Minibinder design against a DUF1798 domain-containing protein

The target is a DUF1798 domain-containing protein, with this sequence: MLSKENLDLKTYNEKLLRLNEEAESYYINQVRKEGYEPDFFGVVKPFADRVKETSENWKPLAEAFVLKTKPKHLYPIQITHTFDNLEVVAIKSFYPKTGLKKQIETFKSVAFVLNQLNQLLDEEQDTTHH

The starting binder has this sequence: NIREEAFKIIRELVKALNKDGPPDLDKFKSLLKKLIKLIKKVDDPEFLEFLEKALQDMIEGYEFMIALNKEDEEEEEEEEEEEEEEEEEEEE

The predicted pose of the binder on its target:
């Protein structure tokens, strides 16, 4: 069984993964359509608030996990970069002037790290289970 | 009246936040200053509470627009650098 901190980390990590997927889906399917206008108070701010709250709780737990377990291919700098990229997701996903290629790469970069962390948390559960 | 003027300013601020395009930060800031000035004239406690909450939300919107503008400028600079590198490689 994961520690409370690792269980909380897994919960926040999965929530961020869902938020990133929601932003990508909305960006591709709604924001890129002709005639779209941002809806700051109805859509953008509520989403950005959820990302900010979740990522701020996630980051210290993710950093601590990586520093403690020292996984082979996940470093603390990648946690910092993912945190910064989540801010980009929250800010730029809802404004059509964002470059399509760069934004898609940002969604992929975030998803890659979050999925990798989920896998490491699952592996930690298997090796430390009582 | 004061209530009508406040709602007009709020509608203009919301319209600016919902615009896709370069933000007019100076105009947004000017509207915020007008709202602050108007709030000082409000005597109704419930309306004052509404306006102070609306002002806080609009200040958050202003900070968001600043962040959005900064990220767009950084993205444009990165794309220009990549294009210059590709042109140099092709000429070699």
């Amino acid at each position: 069984m994961l520690s409370k901190e690792n269980l909380d980390l897994k919960t926040y990590n999965e929530k961020l993964l869902r938020l990133n997927e929601e932003a990508e889906s909305y960006y591709i399917n709604q924001v890129r359509k002709e005639g779209y206008e941002p809806d700051f108070f109805g859509v953008v701010k509520p989403f950005a608030d959820r990302v900010k709250e979740t990522s701020e709780n996630w980051k210290p737990l993710a950093e601590a996990f990586v520093l403690k377990t020292k996984p082979k291919h996940l470093y603390p700098i990648q946690i910092t970069h993912t945190f910064d990229n989540l801010e980009v997701v929250a800010i730029k996903s809802f404004y059509p002037k964002t470059g399509l290629k760069k934004q898609i790469e940002t969604f992929k970069s975030v998803a890659f790290v979050l999925n990798q962390l989920n896998q490491l948390l699952d592996e930690e559960q298997d090796t430390t289970h009582h | 009246n004061i209530r009508e003027e406040a709602f007009k300013i709020i509608r203009e601020l919301v319209k600016a936040l919902n615009k896709d395009g370069p933000p007019d930060l100076d105009k947004f800031k000017s509207l915020l200053k007008k709202l602050i000035k108007l709030i000082k004239k409000v005597d109704d406690p419930e309306f004052l509470e509404f306006l102070e909450k609306a002002l806080q939300d609009m200040i958050e919107g202003y900070e968001f627009m600043i962040a959005l503008n900064k990220e767009d400028e950084e993205e444009e600079e990165e794309e220009e650098e990549e294009e210059e590198e590709e042109e140099e490689e092709e000429e070699e």

All structures and outcomes here are computed predictions, with no binding measured.

Trial 1, N18R + D57Q, is far inferior to the starting design by the score. In the starting design, the binder's Asn18 in helix 1 rests against the target's Pro38 and hydrogen bonds to the backbone of Phe40, while the binder's Asp57 in helix 3 touches the target's Phe41. The variant cannot be placed reliably on the target. A long arginine may be unable to reproduce the short amide's hydrogen bond, but either edit could be responsible.

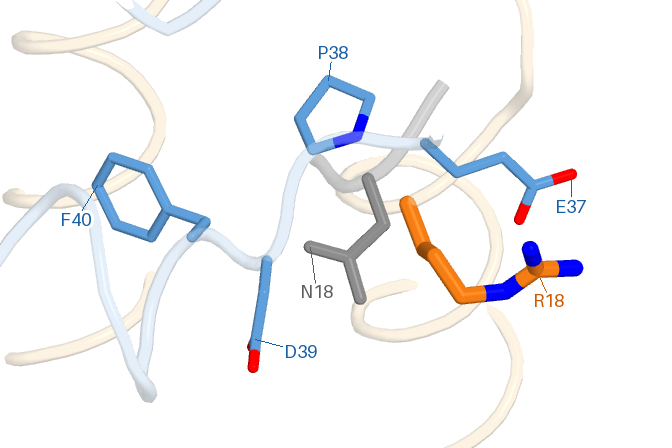
N18R near the target's Pro38 and Phe40, with the variant laid onto the earlier pose, the old side chain gray, the new one orange and target residues blue. Dashes in these pictures mark polar contacts in a single prediction; the text counts only contacts that most of the models share.

Trial 2 makes E71F + D72F and is superior by the score. Both positions are in helix 3, where Glu71 lay against the target's Lys92 and Asp72 formed a salt bridge with it. Phe71 now covers the target's Val88, Ile91 and Lys92, Phe72 meets Tyr95 and Lys97, and the binder's Glu75 gains contact with the target's Thr98. Burying nonpolar surface, including the lysines' hydrocarbon stems, probably outweighs the lost salt bridge. Both edits enter the running best.

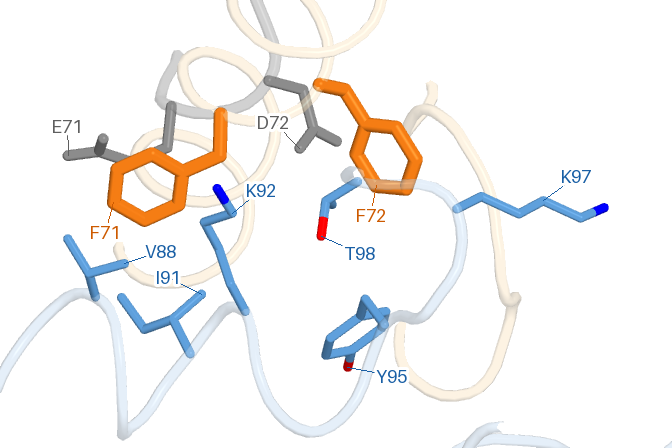
E71F + D72F with the target's Val88, Ile91, Lys92, Tyr95, Lys97 and Thr98.

With N18M + E79Q, trial 3 is far inferior to the running best. The binder's Glu79 in helix 3 has no stable contact to lose, whereas methionine at 18 lacks the amide that bonded to the target's Phe40 backbone. That makes N18M the likelier cause, although the variant's placement is too uncertain to reveal new contacts.

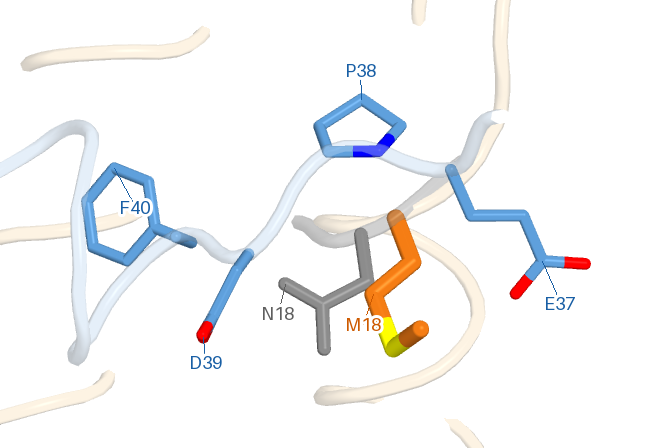
N18M beside the target's Glu37, Pro38, Asp39 and Phe40.

Trial 4, E74S + E79A, leaves the score essentially unchanged. Neither helix 3 position engages the target consistently before or after, so these acidic side chains appear dispensable. The edits are not kept.

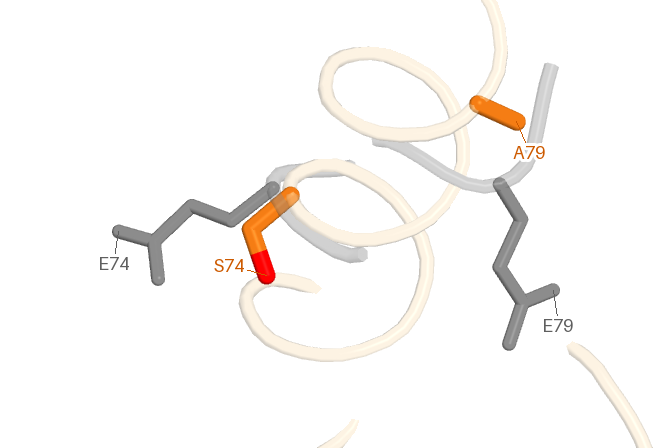
E74S + E79A, with the old binder laid onto the new pose and no target residue near enough to draw.

Trial 5 combines N18R + F71S and is inferior by a large margin. No dependable binding arrangement emerges. The pair removes both the asparagine that bonded to the target's Phe40 and the ring that covered its Val88, Ile91 and Lys92. Serine is probably too small and polar to replace that ring, but the two losses cannot be separated.

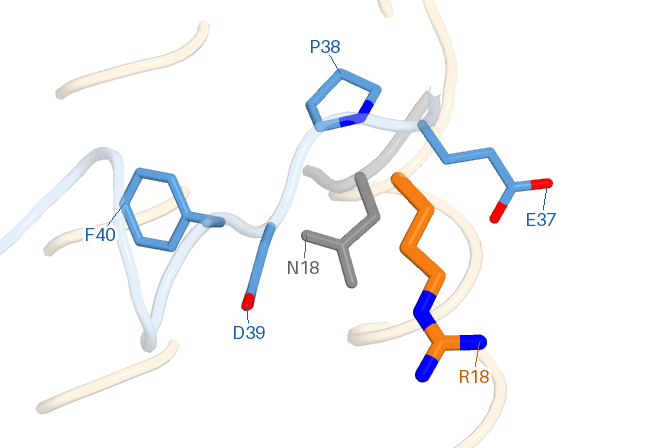
N18R with the target's Glu37 through Phe40.

In trial 6, L17I + D57Y scores about level with the running best. Ile17 in helix 1 touches the target's Phe40 and Phe41 as leucine did, and Tyr57 keeps aspartate's contact with Phe41. Other contacts shift, with the binder's Phe64, for example, trading the target's Val44 and Tyr95 for Ala48. The new side chains seem to fill the old roles without net benefit, and neither is retained.

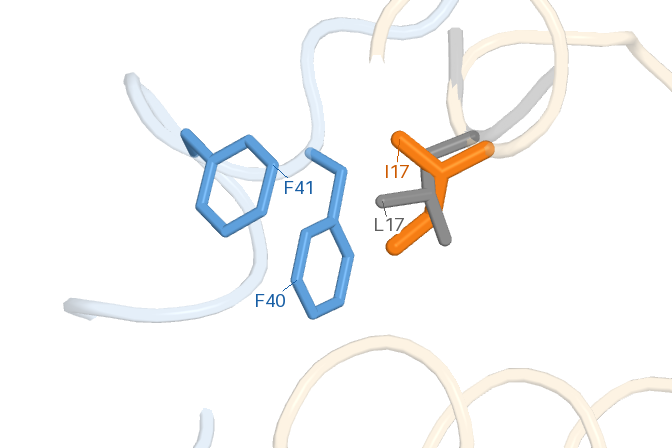
L17I next to the target's Phe40 and Phe41.

D20V + L48K, in trial 7, makes little difference to the score. The binder's loop residue Asp20 lay against the target's Pro38, Pro96 and Lys97; valine keeps the prolines and exchanges Lys97 for Tyr36. Binder position 48 in helix 3 makes no lasting contact in either form. The loop apparently does not need a charge here, but the running best stays as it is.

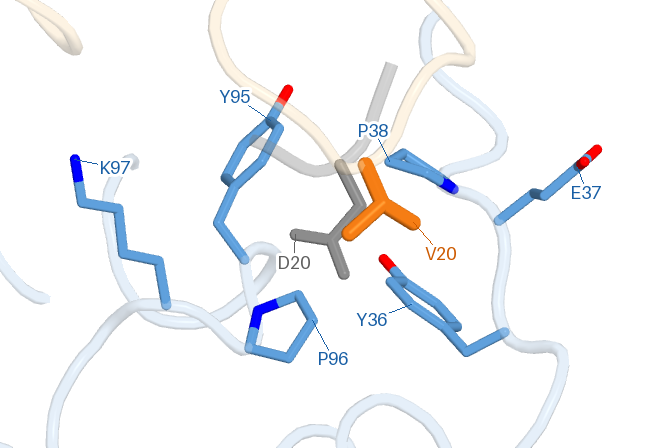
D20V among the target's Tyr36, Pro38, Pro96 and Lys97.

Trial 8, N18M + D20I, is far inferior by the score. Met18 touches the target's Glu37, giving up both Pro38 and the hydrogen bond to Phe40. Ile20 stays against the target's Pro38 and Pro96 but loses Lys97. Since the similar valine was tolerated at 20, the missing asparagine is the more plausible explanation.

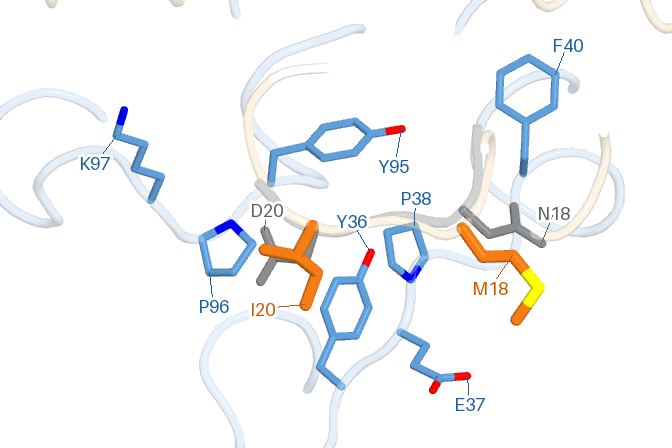
N18M + D20I with the target's Glu37, Pro38, Phe40, Pro96 and Lys97.

Trial 9 introduces M65F + E75D, and the result is superior by the score. In helix 3, Phe65 grazes the target's Tyr95, where methionine had no regular contact. Asp75 keeps the salt bridge to the target's Lys92, leaves Thr98 and adds a bridge to Lys102. The binder's Glu76 also pairs with the target's Lys97, while its Phe71 and Phe72 reach the target's Glu87 and Lys92, respectively. Better charge pairing with these lysines may explain the gain, though neither edit is tested alone. Both are carried forward.

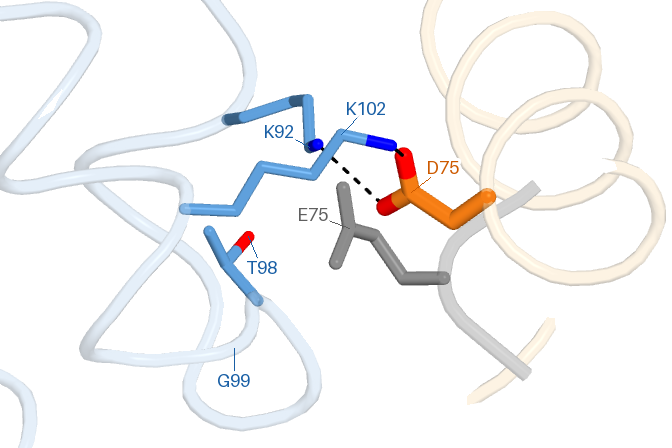
E75D with the target's Lys92, Thr98, Gly99 and Lys102.

For trial 10, L17V + L68W proves far inferior to the running best. Val17 still meets the target's Phe40 and Phe41, and Trp68 in helix 3 meets Ile91 and Tyr95 as leucine did. The binder's Phe65 gains the target's Phe40, but its Glu76 loses the bridge to Lys97. These modest changes do not readily explain so large a drop, although tryptophan's bulk may disturb the fit of the helix.

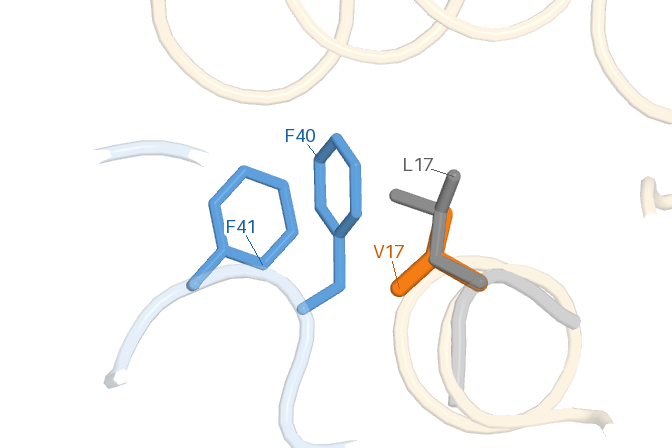
L17V against the target's Phe40 and Phe41.

Trial 11, N18L + E60Q, is greatly inferior by the score. The prediction gives no trustworthy position for the binder. Leucine is close to asparagine in size, but its side chain cannot hydrogen bond to the target's Phe40 backbone. Glutamine at 60 in helix 3 removes the charge that paired with the target's Lys45. Either loss could contribute.

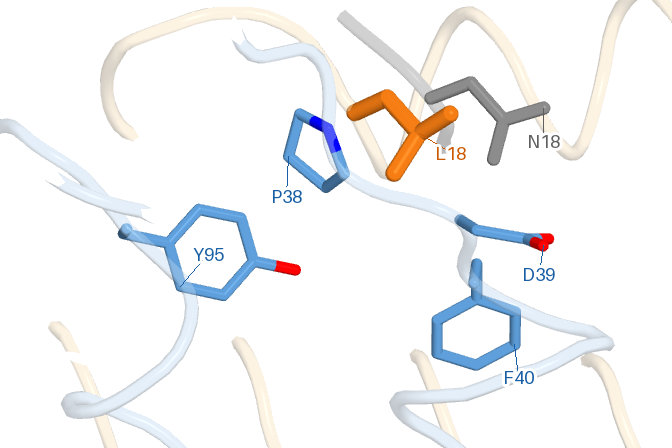
N18L near the target's Pro38, Asp39, Phe40 and Tyr95.

D20P + L38V makes trial 12 superior to the running best. Pro20 touches the target's Pro38 and Pro96, as aspartate did just before, and binder position 38 in helix 2 remains outside the interface. The contacts therefore do not account for the gain. Proline may stiffen the loop in a suitable shape, or valine may alter the binder's own packing. Both edits are kept.

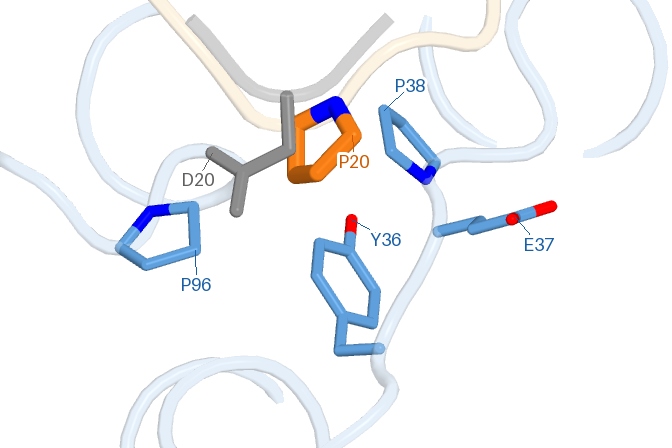
D20P with the target's Tyr36, Glu37, Pro38 and Pro96.

Trial 13, L51G + A67R, is on a par with the running best. In helix 3, Ala67 only brushed the target's Ile91, whereas arginine forms a salt bridge with its Glu87. The binder's Phe65 also settles against the target's Phe40 and Tyr95, and position 51 stays out of contact. An exposed salt bridge may be worth little, or glycine may offset it by weakening the helix. The pair is dropped.

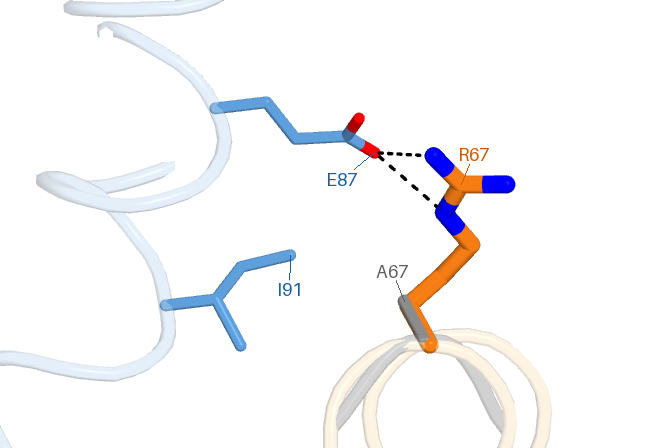
A67R beside the target's Glu87 and Ile91.

In trial 14, K29A + E90D hardly moves the score. Binder positions 29 in helix 2 and 90 near the end of helix 3 have no persistent target contact with either side chain, which fits the neutral result. Neither edit is adopted.

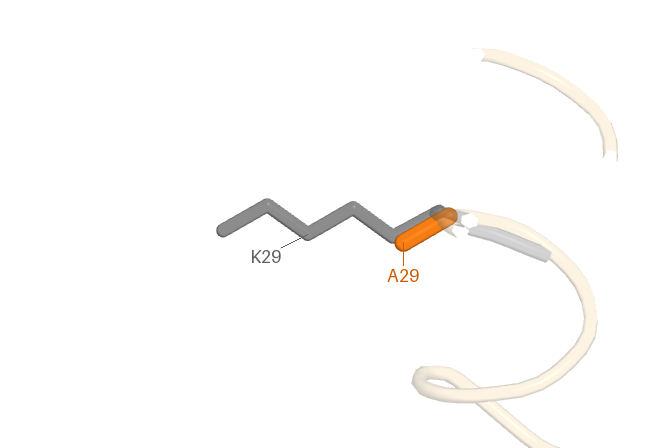
K29A, with no target residue close enough to be shown.

Trial 15 makes M58I + L68N and is inferior by the score. In helix 3, Ile58 only skims the target's Phe41, against which methionine sat. Asn68 keeps the target's Ile91 but loses Lys92 and Tyr95. Neighbouring contacts rearrange, with the binder's Phe64 leaving the target's Tyr95 and its Phe65 moving onto it. Poorer nonpolar coverage at the edited positions is a reasonable explanation, with each edit's share unknown.

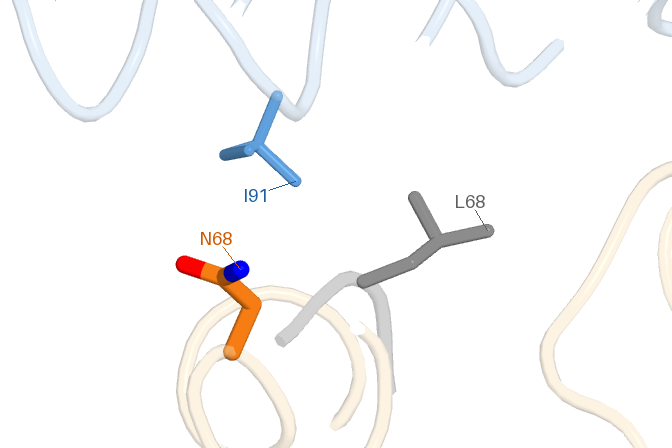
L68N by the target's Ile91, with the old binder laid onto the new pose.

G61A + E90D, in trial 16, scores much like the running best. The added methyl at 61 in helix 3 turns a marginal contact with the target's Phe40 into a fuller one, and the binder's Phe65 gains the target's Phe40 and Tyr95. Position 90 remains uninvolved. There seems to be room for alanine but no advantage to it, and the edits are left behind.

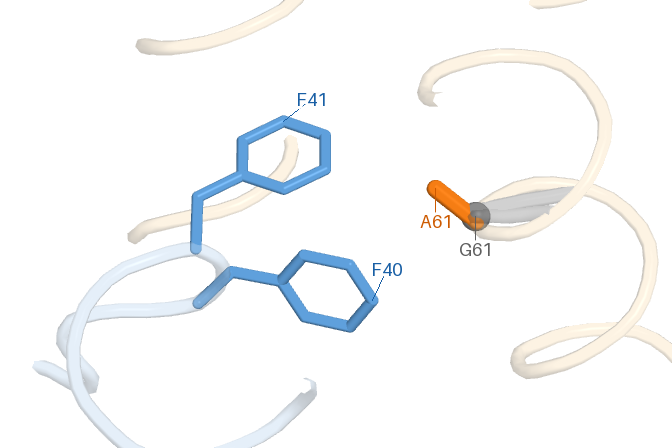
G61A near the target's Phe40 and Phe41.

Trial 17, D57E + E90D, is roughly even by the score. Glu57 touches the target's Phe41 as aspartate did, and Asp90 adds no contact. The length of the acid at 57 appears to matter little, and the running best is unchanged.

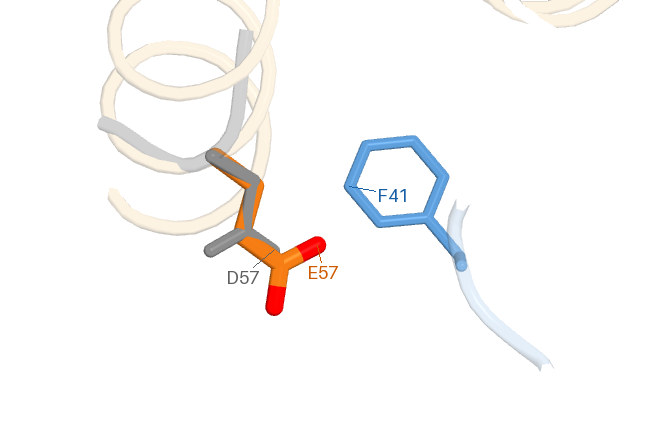
D57E next to the target's Phe41.

Trial 18 pairs L17V + E90D and comes out about equal to the running best. Val17 preserves leucine's contacts with the target's Phe40 and Phe41. The binder's Phe64 and Phe65 gain the target's Ala48 and Phe40, respectively, while its Glu60 comes near the like-charged target residue Asp49. The edits are not kept, but the tolerance of valine points to L68W as the likelier problem in trial 10, allowing for the different background.

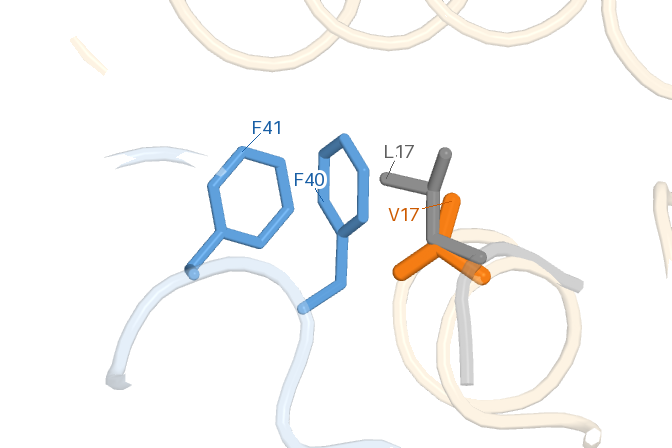
L17V with the target's Phe40 and Phe41.

The best design overall comes from trial 12, carries D20P + L38V + M65F + E71F + D72F + E75D, and is far superior to the start by the score, with a confidently predicted interface. Its sequence is: NIREEAFKIIRELVKALNKPGPPDLDKFKSLLKKLIKVIKKVDDPEFLEFLEKALQDMIEGYEFFIALNKFFEEDEEEEEEEEEEEEEEEEE

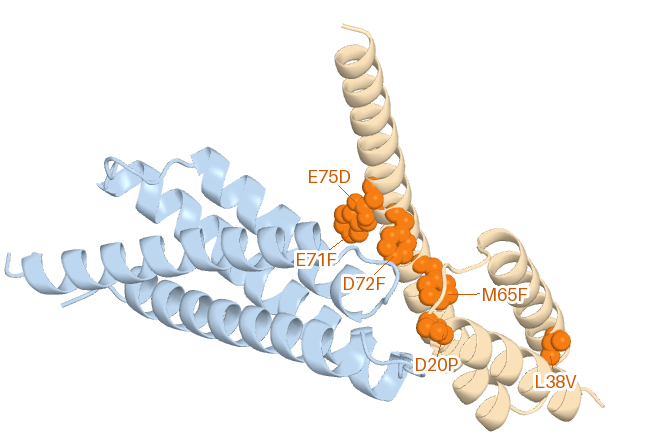
The whole final complex, with the target pale blue, the binder pale orange and side chains that differ from the start as orange spheres.

The predictions favor a binder that keeps Asn18 against the target's Pro38 and hydrogen bonded to the Phe40 backbone. Every variant with arginine, methionine or leucine there is far inferior, although each also carries another edit. Nearby, they favor an aliphatic residue at binder position 17 against the target's Phe40 and Phe41, where leucine, isoleucine and valine all appear acceptable. Proline at 20, introduced together with Val38, suits the target's Pro38 and Pro96.

Along helix 3, the predictions favor a nonpolar face followed by an acidic stretch. The binder's Met58 covers the target's Phe41, its Phe64 and Leu68 share the target's Ile91 and Tyr95, and its Phe71 and Phe72 extend that face over the target's Val88, Lys92 and Lys97. The binder's Asp75, Glu76 and Glu78 pair with the target's cluster of Lys92, Lys97 and Lys102, while its Glu60 pairs with Lys45 further back. Besides replacing Asn18, the changes to avoid are a bulky or polar residue at 68 and, on similarly paired evidence, giving up Met58, Glu60 or Phe71. Position 57 accepts tyrosine or glutamate, and the extra contacts tried at 61 and 67 bring no predicted gain in binding.